# Mutating a nanobody against Dictyostelium mgp4

The target is GTPase activating protein homolog 4 (mgp4) from Dictyostelium discoideum.

Target sequence: IPIEEIMFKQKSKFPNLDIPYILVLLVNLIKKLDNGMGMKTEGIFRIPGHTSEVNALKKLINEQGEYQFPPDLYSIHPIASLLKLWLREMPQPLIPNYVYDKSLECQSIEEFIVFFKFLPASNQKIITYLAGFLNELVQPDNVVTSKMNLDNVAMVFAPSFLRCDSQDMILANVDREKTLVKLIIEGYLKLS

Starting nanobody, with each chain numbered sequentially rather than by an antibody scheme: EVQLVESGGGLVQPGGSLRLSCAASGFTFSDYAMGWFRQAPGQEREFVALITWDSGSTDYSDSAKGRFTISRDNAKNTVYLQMNSLKPEDTGVYFCAASRDYYTEGDFYDYWGQGTQVTVSS

All structures and outcomes are computed rather than measured, with each effect drawn from a comparison of predicted interfaces.

## Round 1: L50F/Y103W

The L50F/Y103W variant should bind about as well as the starting design, which is retained. At binder position 50 in CDR2, phenylalanine rests on target P48 as leucine does. In CDR3, tryptophan gives up the hydrogen bond from Y103 to target R88 but spreads across target K84, L85 and R88. Binder Y32 gains contact with target L171, while binder Y102 loses its hydrogen bond to the target I47 backbone. Broader packing may offset the lost polar contacts.

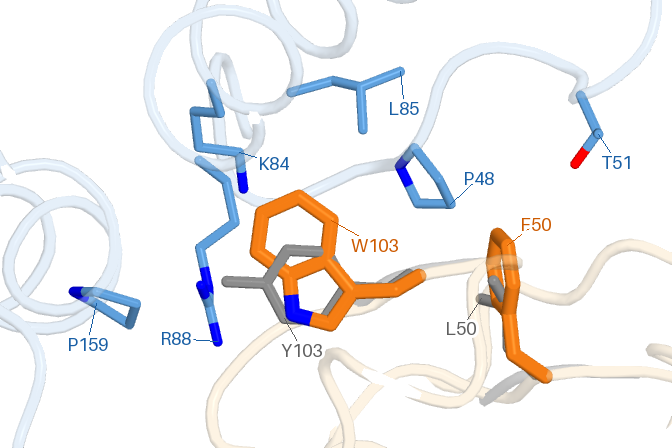
Y103W and L50F near target P48, K84, L85 and R88, with old side chains gray, new ones orange and target residues blue. The close-ups each come from a single predicted structure, whose polar contacts are dashed; some don't hold up in repeat predictions, and the text doesn't count them.

## Round 2: L50F/S55Y/S57E

L50F/S55Y/S57E likely makes the nanobody a slightly tighter binder than the starting design, and all three CDR2 mutations carry forward. Binder F50 stays on target P48, and Y55 reaches target R46 where serine has no stable contact. Binder E57 extends the packing at its position from target P48 to I47 as well. Longer side chains may cover this target loop better, although some contacts disappear elsewhere and no single mutation can take the credit.

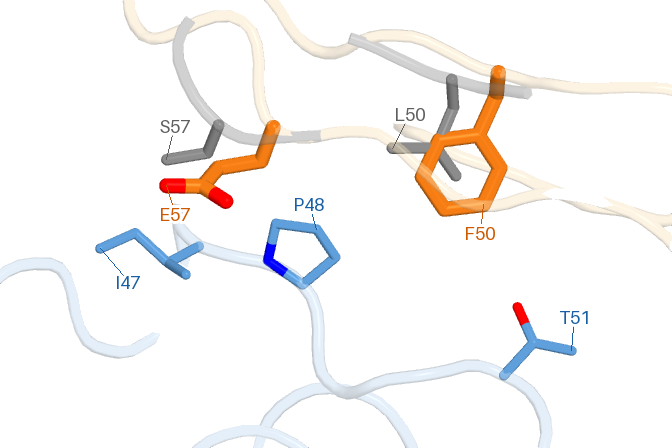
S57E and L50F beside target I47, P48 and T51.

## Round 3: W53R/F108Y

The binder is changed by W53R/F108Y, with essentially no net effect on predicted binding, and neither mutation is kept. In CDR2, W53 lies against target R46 and V156, whereas arginine only grazes target M155. In CDR3, Y108 preserves the packing on target R88 and E89, reaches L85 and hydrogen-bonds to E89. Binder E57 also gains a salt bridge to target R46. These gains may compensate for the missing tryptophan ring.

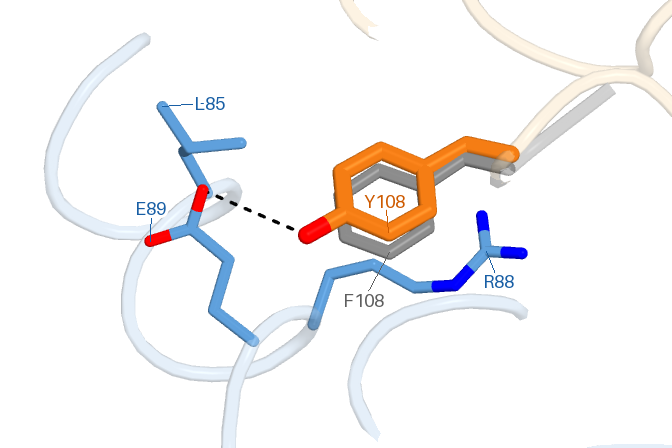
F108Y beside target L85, R88 and E89.

## Round 4: D101Q/F108Q

Between D101Q/F108Q and the best design so far, a large predicted binding advantage goes to the latter, which stays. Before mutation, these CDR3 residues engage one target helix: binder D101 forms a salt bridge with target K84, and binder F108 lies against target R88 and E89. Glutamine supplies neither the negative charge nor the aromatic face, so either loss could be responsible. The variant cannot be placed reliably on the target, leaving its contacts unknown.

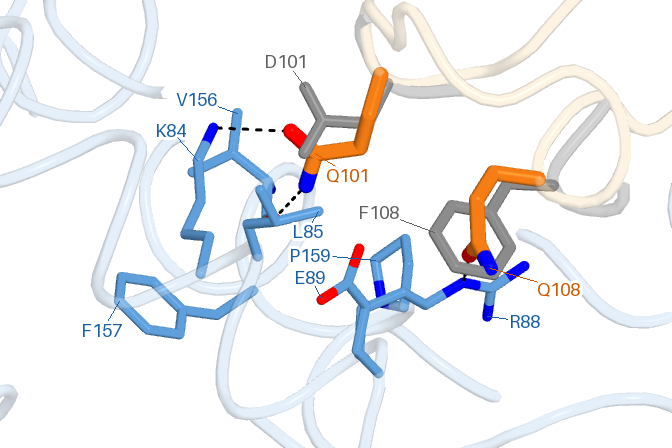
D101Q and F108Q with target K84, L85, R88 and E89.

## Round 5: F50W/Y55S

The F50W/Y55S variant should bind less tightly than the best design so far and is set aside. Binder W50 keeps the contact with target P48 and adds a hydrogen bond to target T51, while serine at binder position 55 gives up the packing against target R46. Tryptophan may be too bulky here despite its hydrogen bond, but this round cannot separate the two CDR2 mutations.

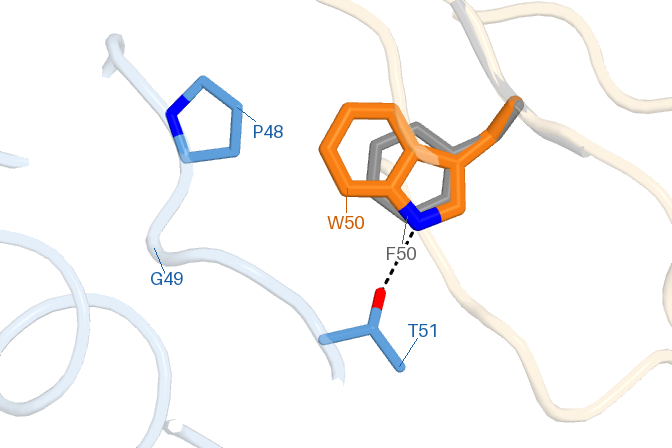
F50W beside target P48, G49 and T51.

## Round 6: T28I/Y55S

T28I/Y55S likely gives a slightly tighter binder than the best design so far, and both mutations are adopted. Binder position 28 in CDR1 has no persistent target contact with either side chain, and S55 only brushes target R46, against which tyrosine packs. The contacts do not explain the gain. The result does suggest that Y55 is dispensable, making W50 the likelier cause of the decline in round 5.

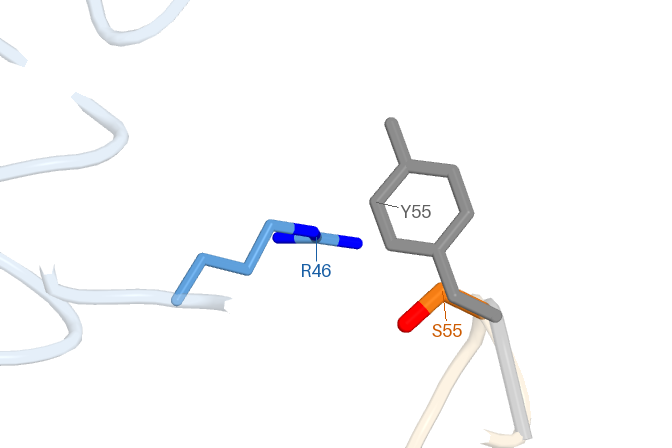
Y55S beside target R46.

## Round 7: F50Y/D110E

The binder receives F50Y/D110E, and the predicted consequence is impaired binding, so the pair is dropped. Binder Y50 sits on target P48 as phenylalanine does. In CDR3, E110 retains the aspartate's packing on target I170 and its backbone hydrogen bond to target Q167. Contacts even appear elsewhere, including a hydrogen bond from binder Y103 to target R88, so the decline has no evident structural explanation.

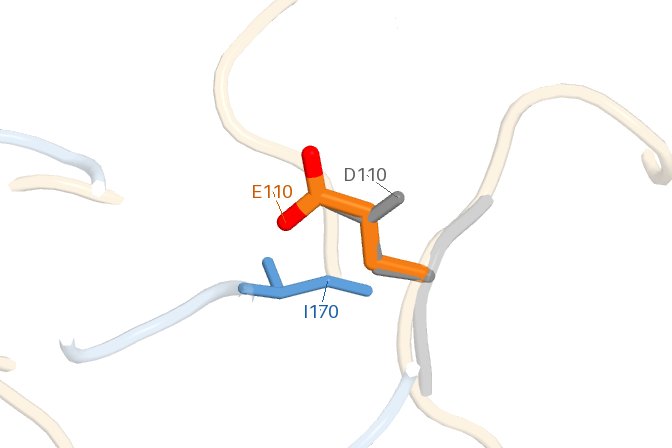
D110E beside target I170.

## Round 8: I28T/E105P

When I28T/E105P is set against the best design so far, the predicted binding advantage probably lies with the existing design, which is retained. Neither binder position, 28 in CDR1 or 105 in CDR3, holds a stable target contact before or after. Proline restricts the backbone and removes an amide hydrogen, so it might disturb the shape of CDR3. Undoing T28I could also contribute.

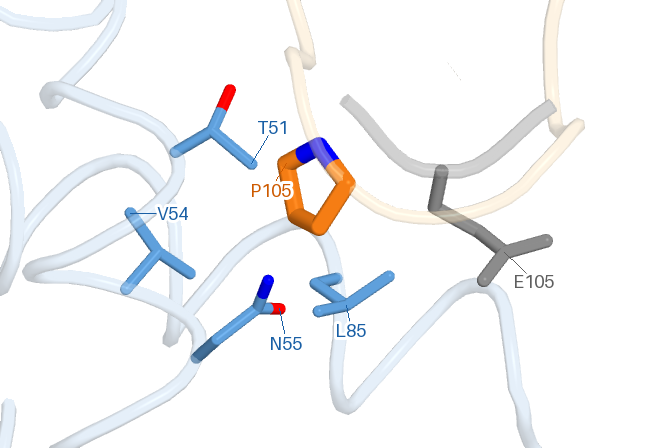
E105P near target T51, V54, N55 and L85, with the old binder laid onto the new pose.

## Round 9: I28T/S30D/F50Y/E105Q

The I28T/S30D/F50Y/E105Q variant should bind about as well as the best design so far and is not adopted. Binder positions 28 and 30 in CDR1 make no lasting target contact, Y50 remains on target P48, and Q105 gains a hydrogen bond to target E89. Elsewhere, binder R100 reaches target P159 and binder Y111 hydrogen-bonds to the target L171 backbone, while binder E57 leaves target I47. Small opposing effects may be hidden among the four mutations.

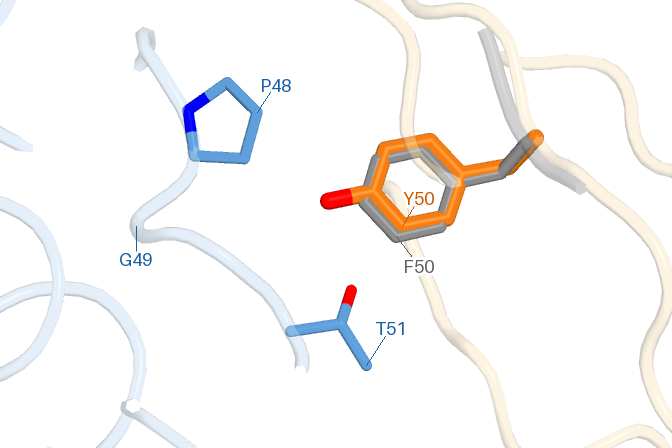
F50Y beside target P48, G49 and T51.

## Round 10: Y32W/F50Y/S55R

Y32W/F50Y/S55R likely makes a tighter binder than the best design so far, and all three mutations carry forward. In CDR1, W32 keeps the tyrosine's contact with target L171, and its larger ring may bury more of that leucine. Binder Y50 stays on target P48. Binder R55 brings a positive charge close to target R46, which would ordinarily be unfavorable. No mutation is isolated, but the presence of Y50 here and in round 9 points toward D110E as the liability in round 7.

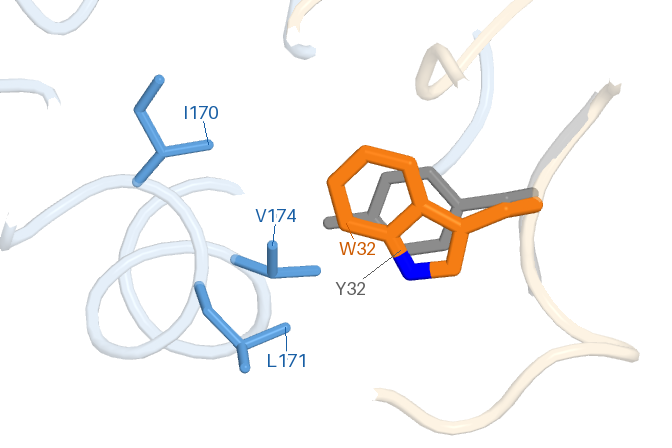
Y32W beside target I170, L171 and V174.

## Round 11: I28T/S30D

The binder is altered by I28T/S30D, with no appreciable effect on modelled binding, and the best design so far stands. Neither CDR1 position engages the target consistently in either form. That may be why a more polar side chain and an added negative charge matter so little.

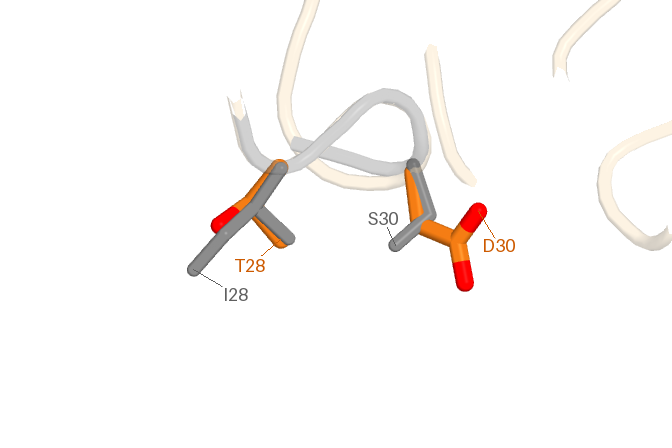
I28T and S30D, with no target residue close enough to be drawn.

## Round 12: R55S/S99A

R55S/S99A versus the best design so far is roughly a tie in predicted binding, so neither mutation is kept. Serine at binder position 55 removes the like charge beside target R46 but scarcely reaches that residue. Binder position 99 in CDR3 has no stable target contact as serine or alanine. Binder Y102 and Y111 gain packing on target K84 and L171, respectively, while binder R100 loses its salt bridge to target E177 and binder D59 its packing on target T51. These changes may cancel.

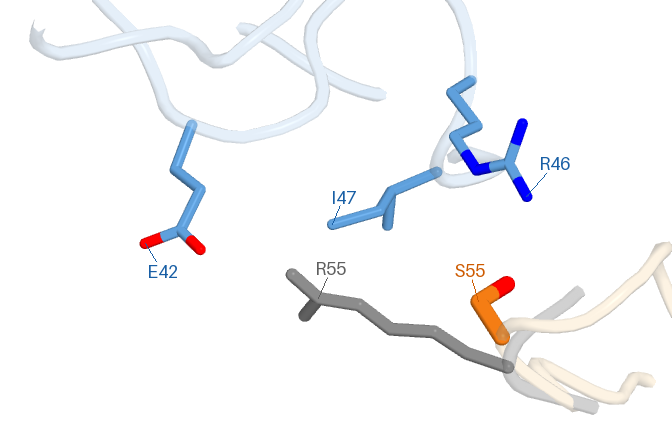
R55S near target E42, R46 and I47.

## Round 13: S30D/E105Q

The S30D/E105Q variant should bind about as tightly as the best design so far, which remains in place. Binder D30, like serine, does not engage the target, whereas Q105 forms a hydrogen bond to target E89 that glutamate lacks. Other CDR3 contacts appear, including a hydrogen bond from binder Y103 to target R88. The added contacts bring no clear predicted benefit.

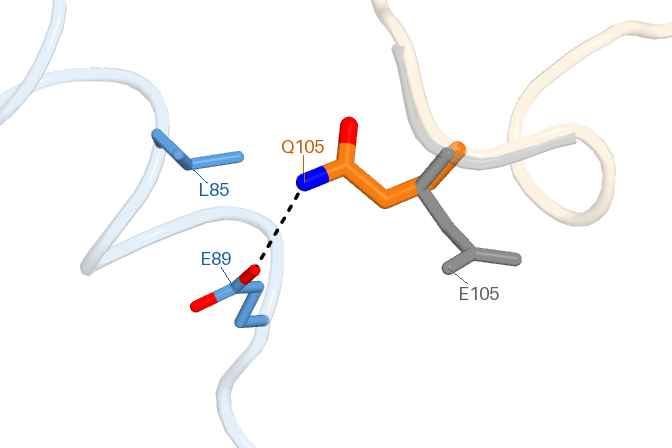
E105Q beside target L85 and E89.

## Round 14: S30D/R55S

S30D/R55S likely leaves the binder neither tighter nor looser than the best design so far, and it is not carried forward. Binder D30 again finds no partner, and S55 exchanges the like-charge approach to target R46 for a marginal contact. Binder Y102 gains packing on target K84 as binder D59 loses packing on target T51. As in round 12, removing the apparent repulsion yields no evident gain.

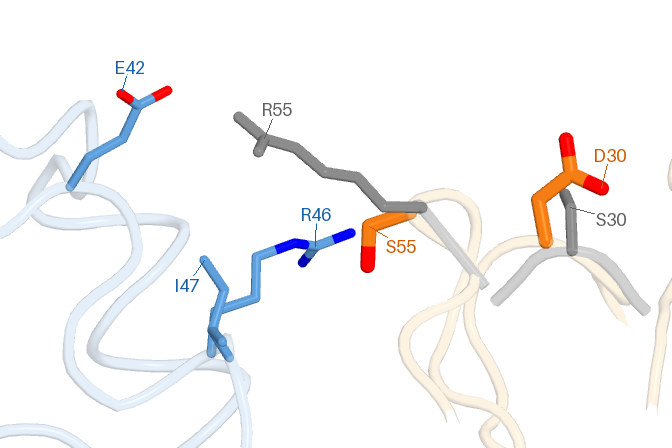
R55S and S30D, with target E42, R46 and I47.

## Round 15: E105Q

The binder is changed by E105Q alone. A slight enhancement of predicted binding follows, and the mutation is adopted. Glutamate at this CDR3 position has no stable target contact, while glutamine hydrogen-bonds to target E89. A neutral amide can donate a hydrogen bond to a carboxylate that would repel glutamate, which plausibly explains the gain. The same bond accompanies ties in rounds 9 and 13, so its benefit seems small enough to be masked by other mutations.

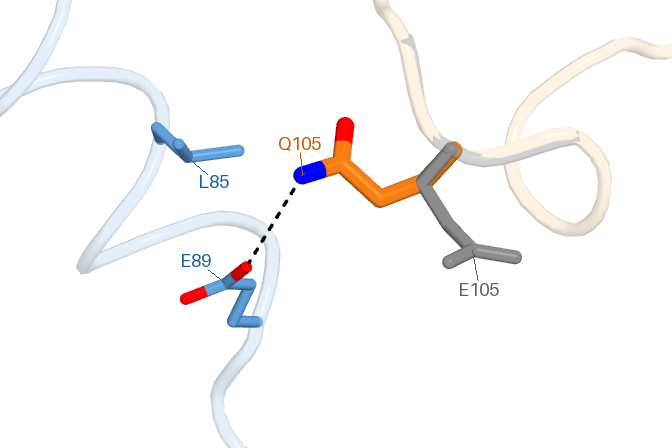
E105Q with target L85 and E89.

## Round 16: I28T/S30D/R55S

I28T/S30D/R55S against the best design so far comes out about even in computed binding, and the mutations are not kept. Binder positions 28 and 30 still lack stable target contacts. In the current design, binder R55 packs against target R46 and forms a salt bridge with target E42, whereas serine only skims R46. Attraction to E42 and repulsion from R46 may roughly balance.

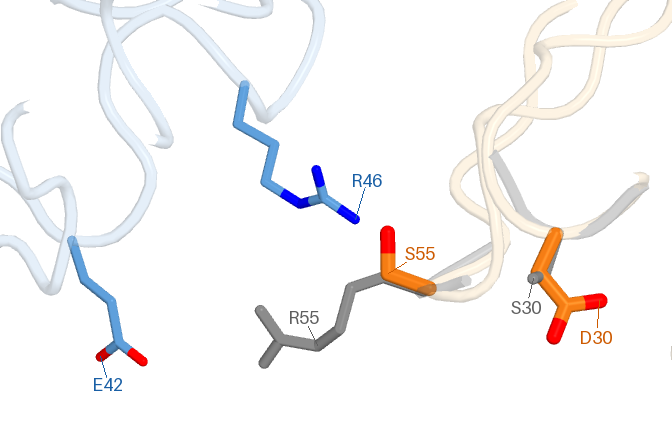
R55S and S30D, with target E42 and R46.

## Final design and target preferences

The best design overall comes from round 15 and carries T28I/Y32W/L50Y/S55R/S57E/E105Q. It is predicted to bind far better than the starting nanobody, with a confidently modelled interface.

Final sequence: EVQLVESGGGLVQPGGSLRLSCAASGFIFSDWAMGWFRQAPGQEREFVAYITWDRGETDYSDSAKGRFTISRDNAKNTVYLQMNSLKPEDTGVYFCAASRDYYTQGDFYDYWGQGTQVTVSS

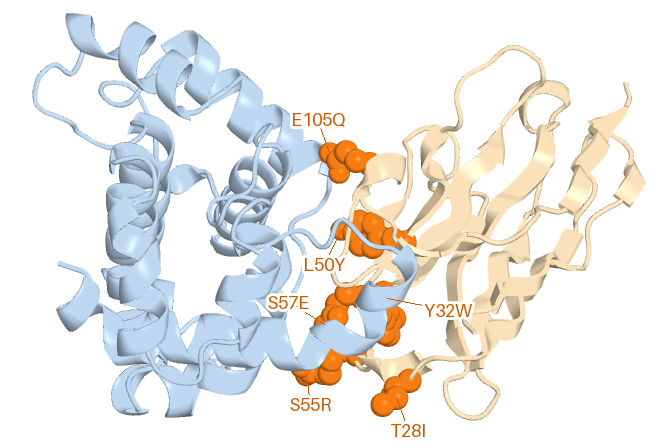
The final complex, with the target pale blue, the binder pale orange and side chains that differ from the start as orange spheres.

Along the target helix from S81 to E89, the predictions favor a CDR3 that combines aromatic packing with matched polar groups. Binder D101 pairs with target K84, Y102 hydrogen-bonds to target S81 and K84, and Y103 and F108 cover target R88. An amide at binder position 105 suits target E89, the only gain traced to a single mutation.

Around target R46 to T51, the favored CDR2 places tyrosine or phenylalanine at position 50 on target P48, W53 on target R46 and V156, and E57 on target I47 and P48, with D59 hydrogen-bonding to target T51. The hydrophobic target patch of I170, L171 and V174 is met by binder V2, F27, W32 and Y111, flanked by binder D110 and by the salt bridge from binder R100 to target E177. Many of these contacts are never tested by mutation. Binder positions 28, 30 and 55 appear tolerant of the substitutions tried.

The predictions most strongly disfavor replacing binder D101 and F108 together with glutamine. More tentatively, since each comes with a second mutation, they argue against tryptophan at binder position 50, glutamate at 110 and, least certainly, proline at 105.